# Substitutions in a minibinder against a Barstar family protein

The target was a Barstar family protein from a Clostridiales bacterium, or possibly one domain of it.

Target sequence: MNIYLLDGKDMTNRDEAYRVIAREMNLPEWFGNNLDALYDCLSEQSKDTAVIFVNTAIAEENLGEYSEKMLACFRDAAQECGYFFKEKR

Starting binder sequence: SIREERTKSGKPLLFMDLTVNGITYDVAMIIVEDEDGKQIAYIFVNDKKTLEIWLYEYDGIEERIKTVEEMKKLFLNLTDEIIEFIKKIQQ

This is the structural model for those sequences.
């Protein structure tokens, strides 16, 4: 089982948010730091995957509306691929 | 026995094999904190079944979990509850 913990406290801006996600989830170096690339990588995860995204309220403070777009990517990919995703404010 | 792993950021992940009604589960636990510093234990039984325990409300937990050794003790103390959760999944 692959378990990933993402912490909004570490996501001080858009570049940092993608750096944290890429580091924690072992995304490749060619990962394009954008929503389409994020969704594609999240959609490649196996059903034996769990993602926990904590402190999303802090991520929202730092990223504004962009944080919701990122969260939507996580929700949609997890639902499509049938793996666990939990967000905590 | 409890097996210990780490996330990329260094947070402990604990694993324990539990057999219930002839089926063996590789159960995982991680502790996270909310913005107020309140601790939540997430216990993963399989890819879609999770037990969530708010530690400050949990009977018998009076102090924050600070060390991996305290975390291992918590995991062992939760074994009966995890087994009951697994039995419900099996129904």
């Amino acid at each position: 089982m692959n378990i990933y913990l993402l912490d909004g406290k570490d996501m001080t801006n858009r570049d940092e948010a993608y750096r944290v996600i890429a580091r924690e989830m072992n995304l490749p170096e060619w990962f394009g730091n954008n929503l389409d690339a994020l969704y594609d990588c999240l959609s490649e995860q196996s059903k034996d995957t769990a993602v926990i995204f904590v402190n999303t309220a802090i991520a929202e403070e730092n990223l504004g509306e962009y944080s919701e777009k990122m969260l939507a990517c996580f929700r949609d990919a997890a639902q499509e691929c049938g793996y666990f995703f939990k967000e905590k404010r | 026995s409890i097996r210990e792993e780490r996330t990329k950021s260094g947070k402990p992940l604990l694993f324990m094999d539990l057999t219930v009604n002839g089926i063996t589960y590789d159960v995982a636990m991680i502790i996270v904190e909310d913005e107020d510093g309140k601790q939540i234990a997430y216990i993963f039984v399989n890819d879609k079944k999770t037990l969530e325990i708010w530690l400050y409300e949990y009977d018998g937990i009076e102090e924050r979990i600070k060390t991996v050794e305290e975390m291992k003790k918590l995991f062992l103390n939760l074994t009966d509850e995890i087994i009951e959760f697994i039995k419900k999944i099996q129904q």

All structures and binding outcomes described here were computed, and none was measured.

## Trial 1: Val32Met

The predicted outcome of Val32Met was a loss of affinity. It put a longer, more flexible side chain on the binder's third strand. Neither the starting design nor the variant could be placed reliably on the target, so no contact explained the loss.

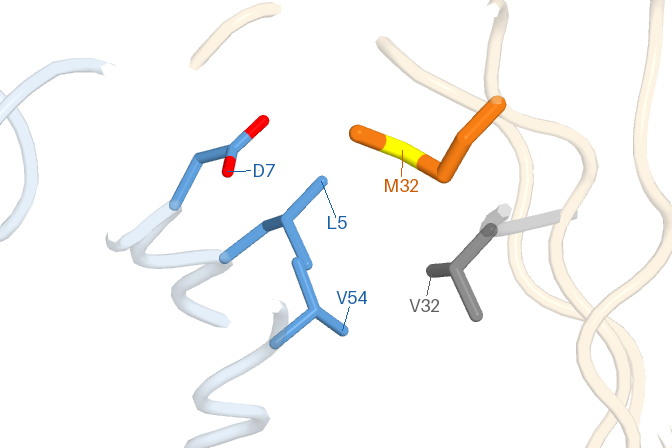
Val32Met near target Leu5, Asp7 and Val54, with the old side chain in gray, the new one in orange and target residues in blue. Dashes in these pictures mark polar contacts in a single prediction; only those that persist from model to model count as bonds in the text.

## Trial 2: Val32Ser

Val32Ser was predicted to make the binder bind worse. The pose again stayed uncertain. Valine's branched side chain favors strands, which may be why both a longer and a smaller, polar replacement fell short. The starting design remained the incumbent, the best so far.

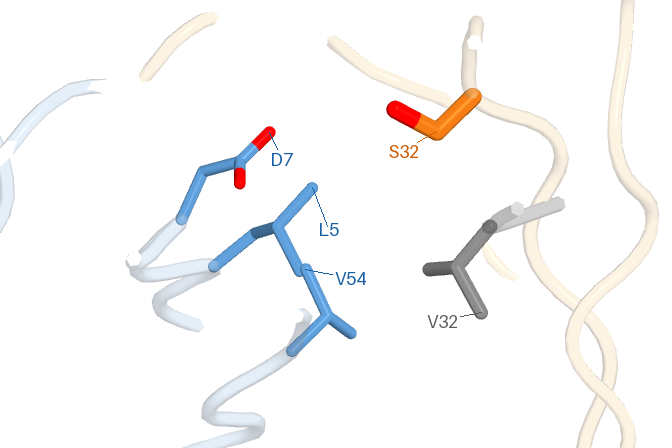
Val32Ser with target Leu5, Asp7 and Val54.

## Trial 3: Phe44Pro

For modelled binding, Phe44Pro was detrimental. There were no dependable contacts to compare, but proline lacks the backbone NH that strands use to pair, so it may have disturbed the binder's fourth strand.

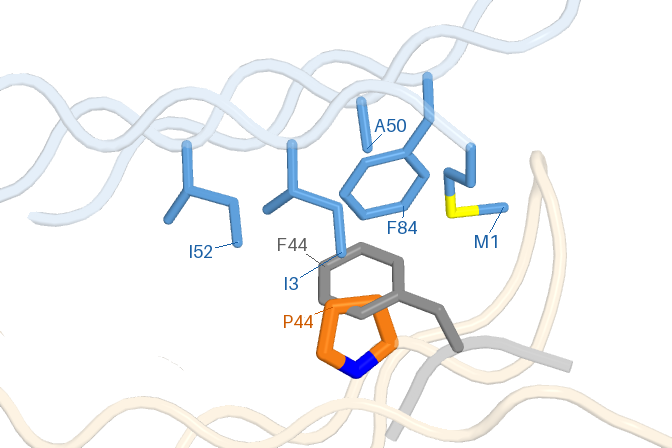
Phe44Pro with target Met1, Ile3, Ala50, Ile52 and Phe84.

## Trial 4: Glu33Asn + Thr50Phe

When Glu33Asn + Thr50Phe was introduced, the predicted complex was about as stable as before. Removing a charge from the third strand and adding an aromatic ring to a loop left the docking unresolved. Neither was kept.

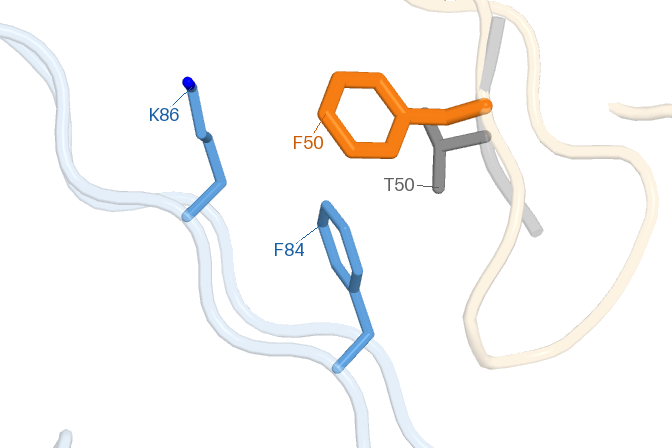
Thr50Phe with target Phe84 and Lys86.

## Trial 5: Thr7Leu

With Thr7Leu, predicted binding was essentially unchanged from the incumbent. A more hydrophobic side chain on the first strand did not settle the binder onto the target, and threonine stayed.

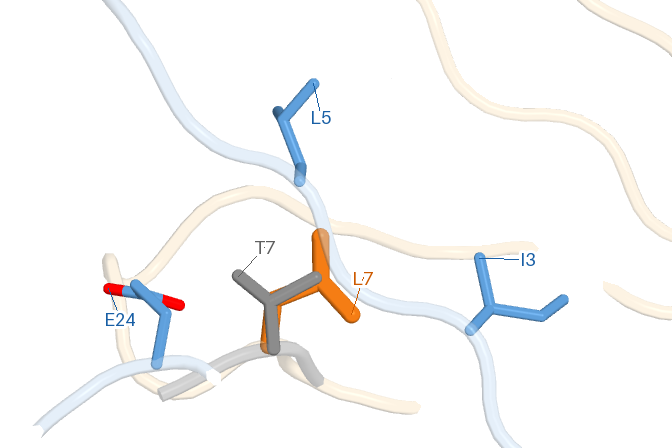
Thr7Leu with target Ile3, Leu5 and Glu24.

## Trial 6: Ile30Met + Glu33Gln

Checked in silico, Ile30Met + Glu33Gln looked like a downgrade. The third strand lost a branched side chain and a negative charge together. With the pose still undefined, neither could be singled out, and both substitutions were dropped.

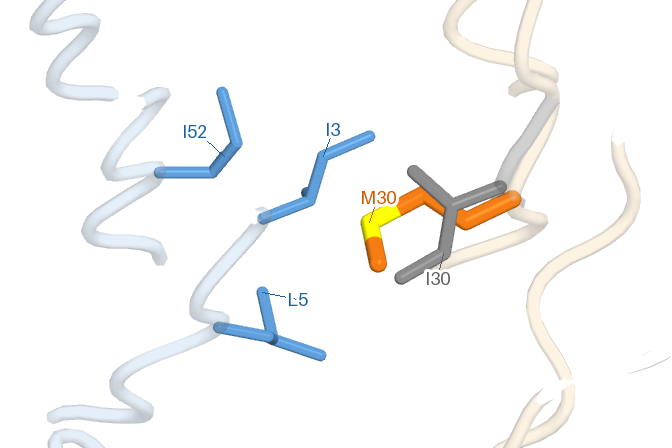
Ile30Met with target Ile3, Leu5 and Ile52.

## Trial 7: Asp47Asn + Trp54Tyr

Asp47Asn + Trp54Tyr gave a predicted gain of affinity, and a credible pose appeared. Binder Asn47, on the fourth strand, lay against target Met1 and Ala50 and hydrogen-bonded to the backbone of target Asp48. Binder Tyr54, on the fifth, hydrogen-bonded to target Lys88.

A neutral amide may sit more comfortably than an acid near Asp48, and tyrosine offers a hydroxyl that tryptophan lacks. Their separate shares were unknown, and both entered the new incumbent.

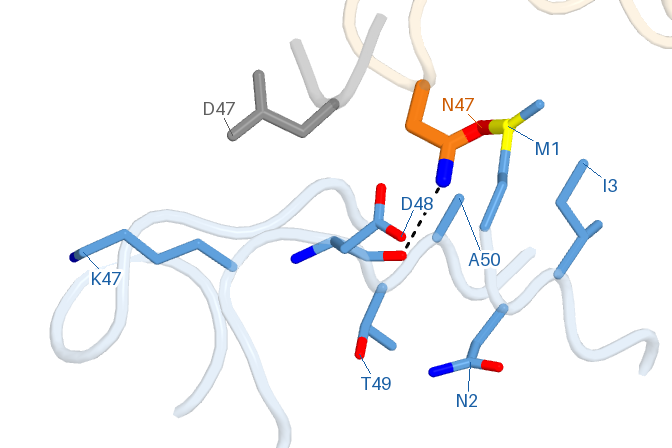
Asp47Asn with target Met1, Asn2, Ile3, Lys47, Asp48, Thr49 and Ala50.

## Trial 8: Leu55Ser

Leu55Ser was predicted to make the binder bind far better. On the fifth strand, leucine had made no consistent contact, whereas serine rested against target Phe84.

The surrounding interface also shifted. Binder Phe44 and Asn46 gained contact with target Met1, while binder Thr50 left target Phe84 and formed a backbone hydrogen bond to target Lys47. Binder Asn47 lost its contact with Met1 and its bond to target Asp48. The smaller side chain probably allowed a better seating of the whole sheet, and Ser55 was carried forward.

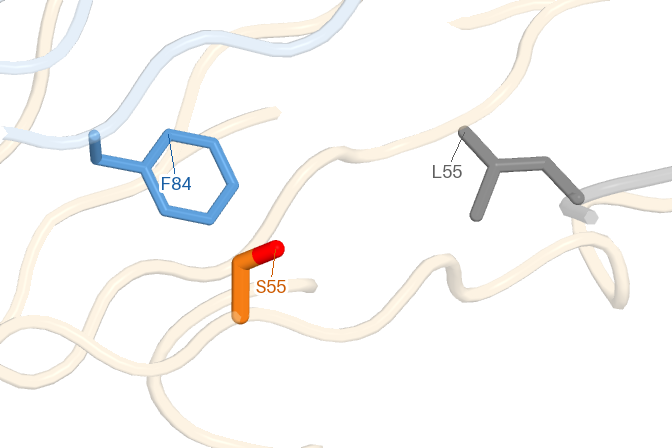
Leu55Ser with target Phe84, the old binder laid onto the new pose.

## Trial 9: Glu57Arg

Glu57Arg was detrimental to predicted binding. Binder Glu57, on the fifth strand, had formed salt bridges with target Lys86 and Lys88. Arginine gave up both and brought a positive charge close to Lys88. Trading attraction for repulsion was the likely cause, and glutamate was retained.

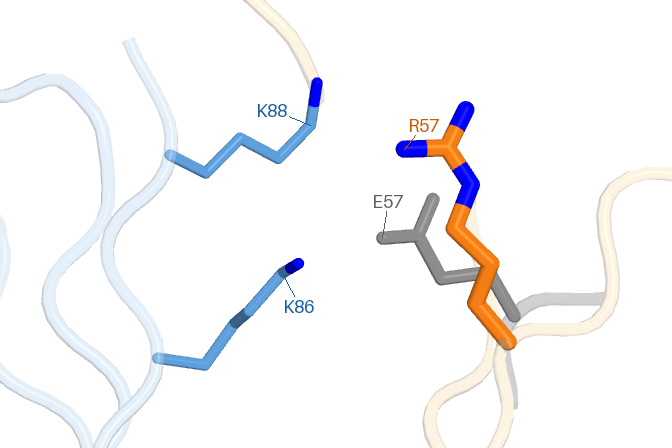
Glu57Arg with target Lys86 and Lys88.

## Trial 10: Phe44Met

With Phe44Met introduced, the modelled complex was about as tight as the incumbent's. Binder Phe44 had covered target Met1, Ile3, Ala50, Ile52 and Phe84. Methionine reached only Met1, Ile3 and Ile52, which apparently sufficed on this hydrophobic patch. It offered no advantage and was not adopted.

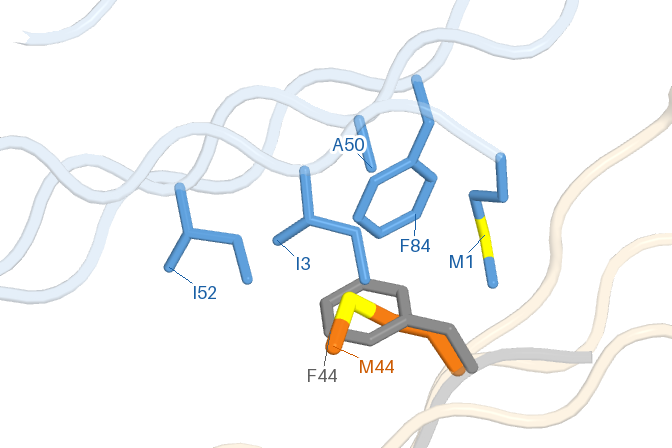
Phe44Met with target Met1, Ile3, Ala50, Ile52 and Phe84.

## Trial 11: Phe15His

Relative to the incumbent, Phe15His left predicted binding much the same. The phenylalanine on the binder's second strand had leaned on target Met1 and Ile3, while the more polar histidine only grazed Met1. Those contacts seemed to contribute little, although Phe15 stayed.

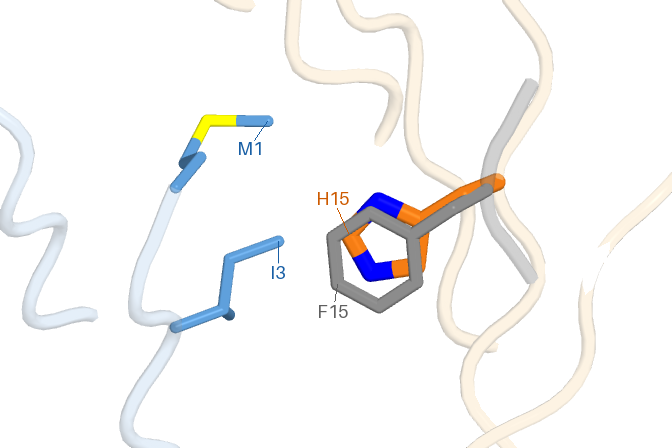
Phe15His with target Met1 and Ile3.

## Trial 12: Ser9Asp + Thr50Val

In silico, Ser9Asp + Thr50Val looked like a severe downgrade, and the binder no longer docked reliably. Both positions lay in loops. Binder Ser9 had held target Glu24 through hydrogen bonds, including one involving backbone, and binder Thr50 had made a backbone bond to target Lys47.

Aspartate would be expected to repel Glu24, while valine removed a hydroxyl that may have supported its loop. Either could have contributed, and both were discarded.

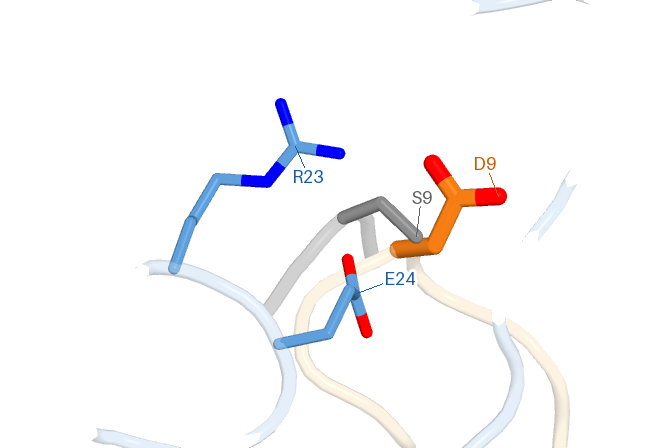
Ser9Asp with target Arg23 and Glu24.

## Trial 13: Asn46Met

The predicted outcome for Asn46Met was a gain of affinity. On the fourth strand, asparagine had touched only target Met1, whereas methionine spanned Met1 and Asp48. Elsewhere, binder Glu33 gained a backbone hydrogen bond to target Lys9, and binder Ile53 lost contact with target Thr49.

A longer, nonpolar side chain plausibly fitted better against the target's N-terminal methionine. Met46 became part of the incumbent.

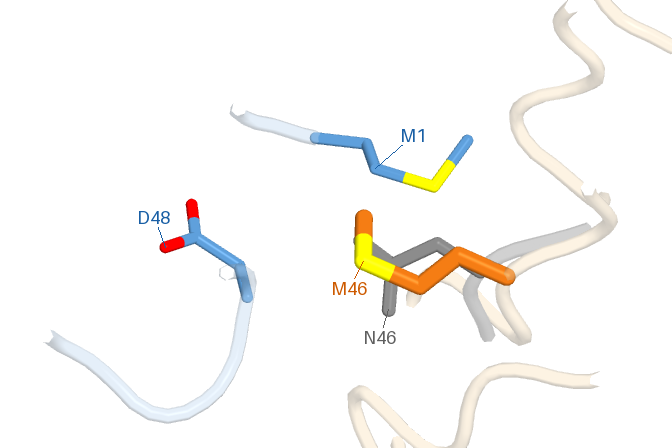
Asn46Met with target Met1 and Asp48.

## Trial 14: Lys11Ile

Lys11Ile was predicted to make the binder bind about the same. Both side chains lay against target Leu5 from the second strand. Lysine's hydrocarbon stem probably already supplied what isoleucine could offer, and lysine was kept.

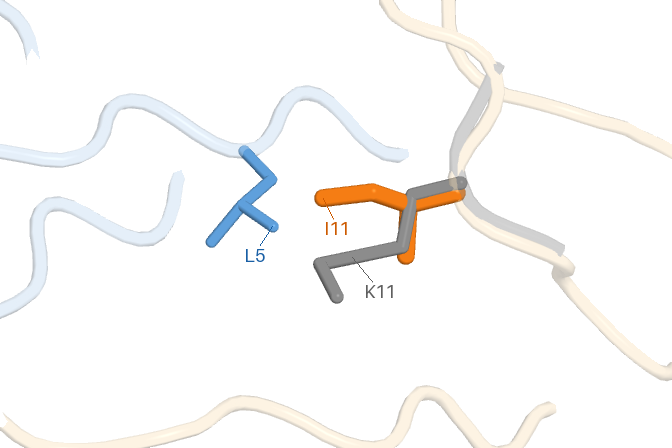
Lys11Ile with target Leu5.

## Trial 15: Ile89Leu

For computed binding, Ile89Leu was neutral. Neither residue, in the binder's helix, had a lasting contact with the target. A conservative exchange away from the interface had little to alter, and the incumbent stood.

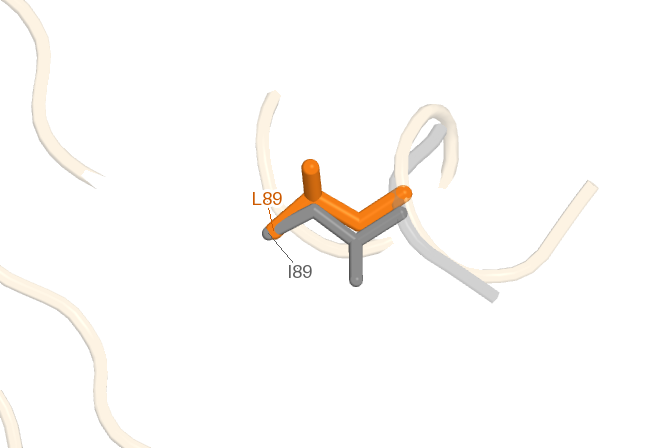
Ile89Leu, with no target residue close enough to be drawn.

## Trial 16: Phe44Leu

When Phe44Leu was introduced, the predicted complex was scarcely different. Leucine held on to target Met1, Ile52 and Phe84 but not Ile3 or Ala50, and binder Ile53 also lost Ala50. As with methionine, partial hydrophobic coverage appeared to be enough. Phe44 remained.

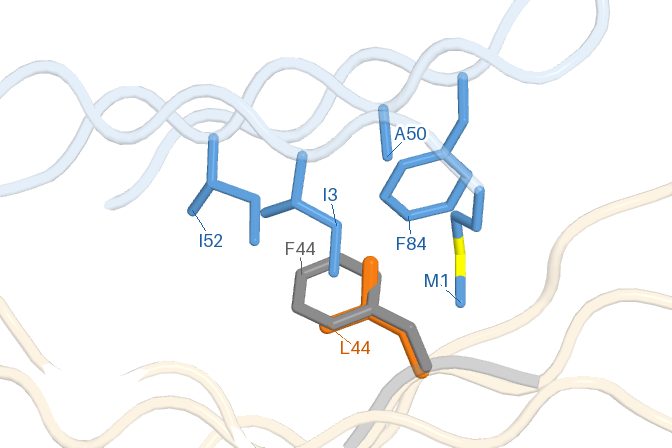
Phe44Leu with target Met1, Ile3, Ala50, Ile52 and Phe84.

## Trial 17: Asp26His + Ala28Ile

With Asp26His + Ala28Ile, predicted binding deteriorated sharply from the incumbent. On the third strand, binder Asp26 had touched target Met1 and hydrogen-bonded to its backbone. Histidine kept the contact but not the bond. Binder Ala28 had only brushed target Met1 and Ile3, whereas isoleucine pressed against both.

Other contacts disappeared: binder Phe44 with target Met1, binder Met46 with target Asp48, and binder Leu51 with target Lys47. The missing bond, crowding by isoleucine, or both may have unseated this region. The pair was rejected.

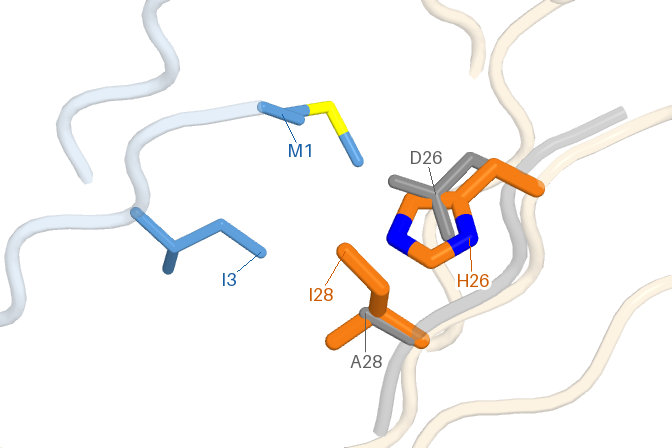
Asp26His + Ala28Ile with target Met1 and Ile3.

## Trial 18: Asp34Thr + Phe44Val

Checked computationally, Asp34Thr + Phe44Val looked like a wash. At binder position 34, on the third strand, both residues merely skimmed target Lys9 and Asn55. Valine at binder position 44 retained only target Met1 and Ile3. The result again suggested tolerance for smaller hydrophobic residues there, though compensation by Thr34 could not be excluded. Neither was carried forward.

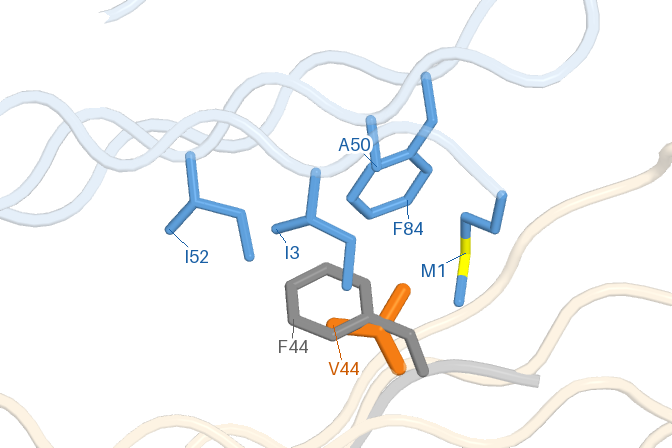
Phe44Val with target Met1, Ile3, Ala50, Ile52 and Phe84.

## Trial 19: Tyr42Glu

Tyr42Glu brought no appreciable change in predicted affinity. From the fourth strand, tyrosine had lain across target Ile52, Val54 and Lys86. Glutamate kept the Ile52 contact and formed salt bridges with target Lys86 and Lys88, while binder Glu33 lost its backbone bond to target Lys9. The new charge pairs may simply have offset what was lost, and tyrosine stayed.

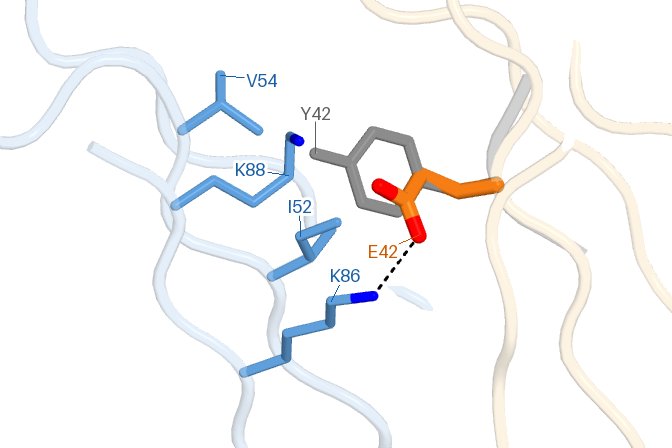
Tyr42Glu with target Ile52, Val54, Lys86 and Lys88.

## The final design and what the target wants

The best design overall carried Asn46Met + Asp47Asn + Trp54Tyr + Leu55Ser. It was predicted to bind far better than the start, with a well-defined interface.

Final binder sequence: SIREERTKSGKPLLFMDLTVNGITYDVAMIIVEDEDGKQIAYIFVMNKKTLEIYSYEYDGIEERIKTVEEMKKLFLNLTDEIIEFIKKIQQ

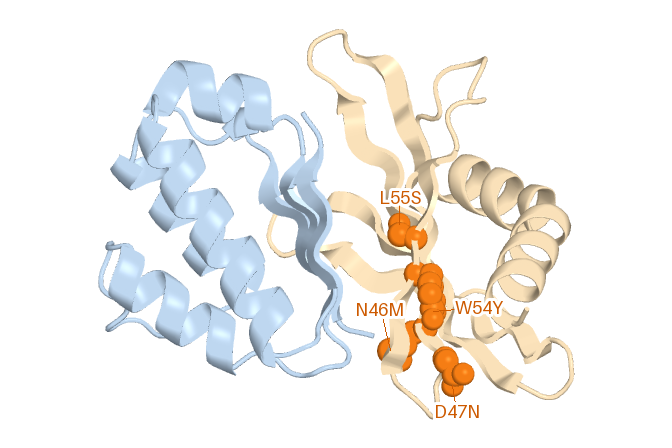
The final complex, with the target in pale blue, the binder in pale orange and side chains that differ from the start as orange spheres.

The predictions favored a binder sheet laid over the target's hydrophobic Met1, Ile3, Leu5, Ala50, Ile52, Val54 and Phe84. Binder Leu13, Phe15, Ile30, Val32, Tyr42, Phe44, Met46 and Ile53 supplied much of that cover. Position 44 tolerated several nonpolar side chains, position 46 preferred methionine to asparagine, and position 55 did much better with a small serine than with leucine. Asn47 and Tyr54 arrived with the first credible pose, but neither was among the final design's main contacts.

Around this patch, the models favored matched polar partners: an acid at binder position 57 for target Lys86 and Lys88, Ser9 for target Glu24, and Asp26 for the backbone of target Met1. The last two were only changed within pairs, so their individual importance remained an inference. Binder Lys8 also hydrogen-bonded to target Asn26, and binder Glu33 made backbone bonds to target Lys9 and Asn55.

The predictions argued against a positive charge at binder position 57, proline at 44, and methionine or serine at 32, although the last two positions gave these losses before any pose was established. More tentatively, they discouraged an acid facing target Glu24 and extra bulk at binder positions 26 and 28, beside the target's N-terminus.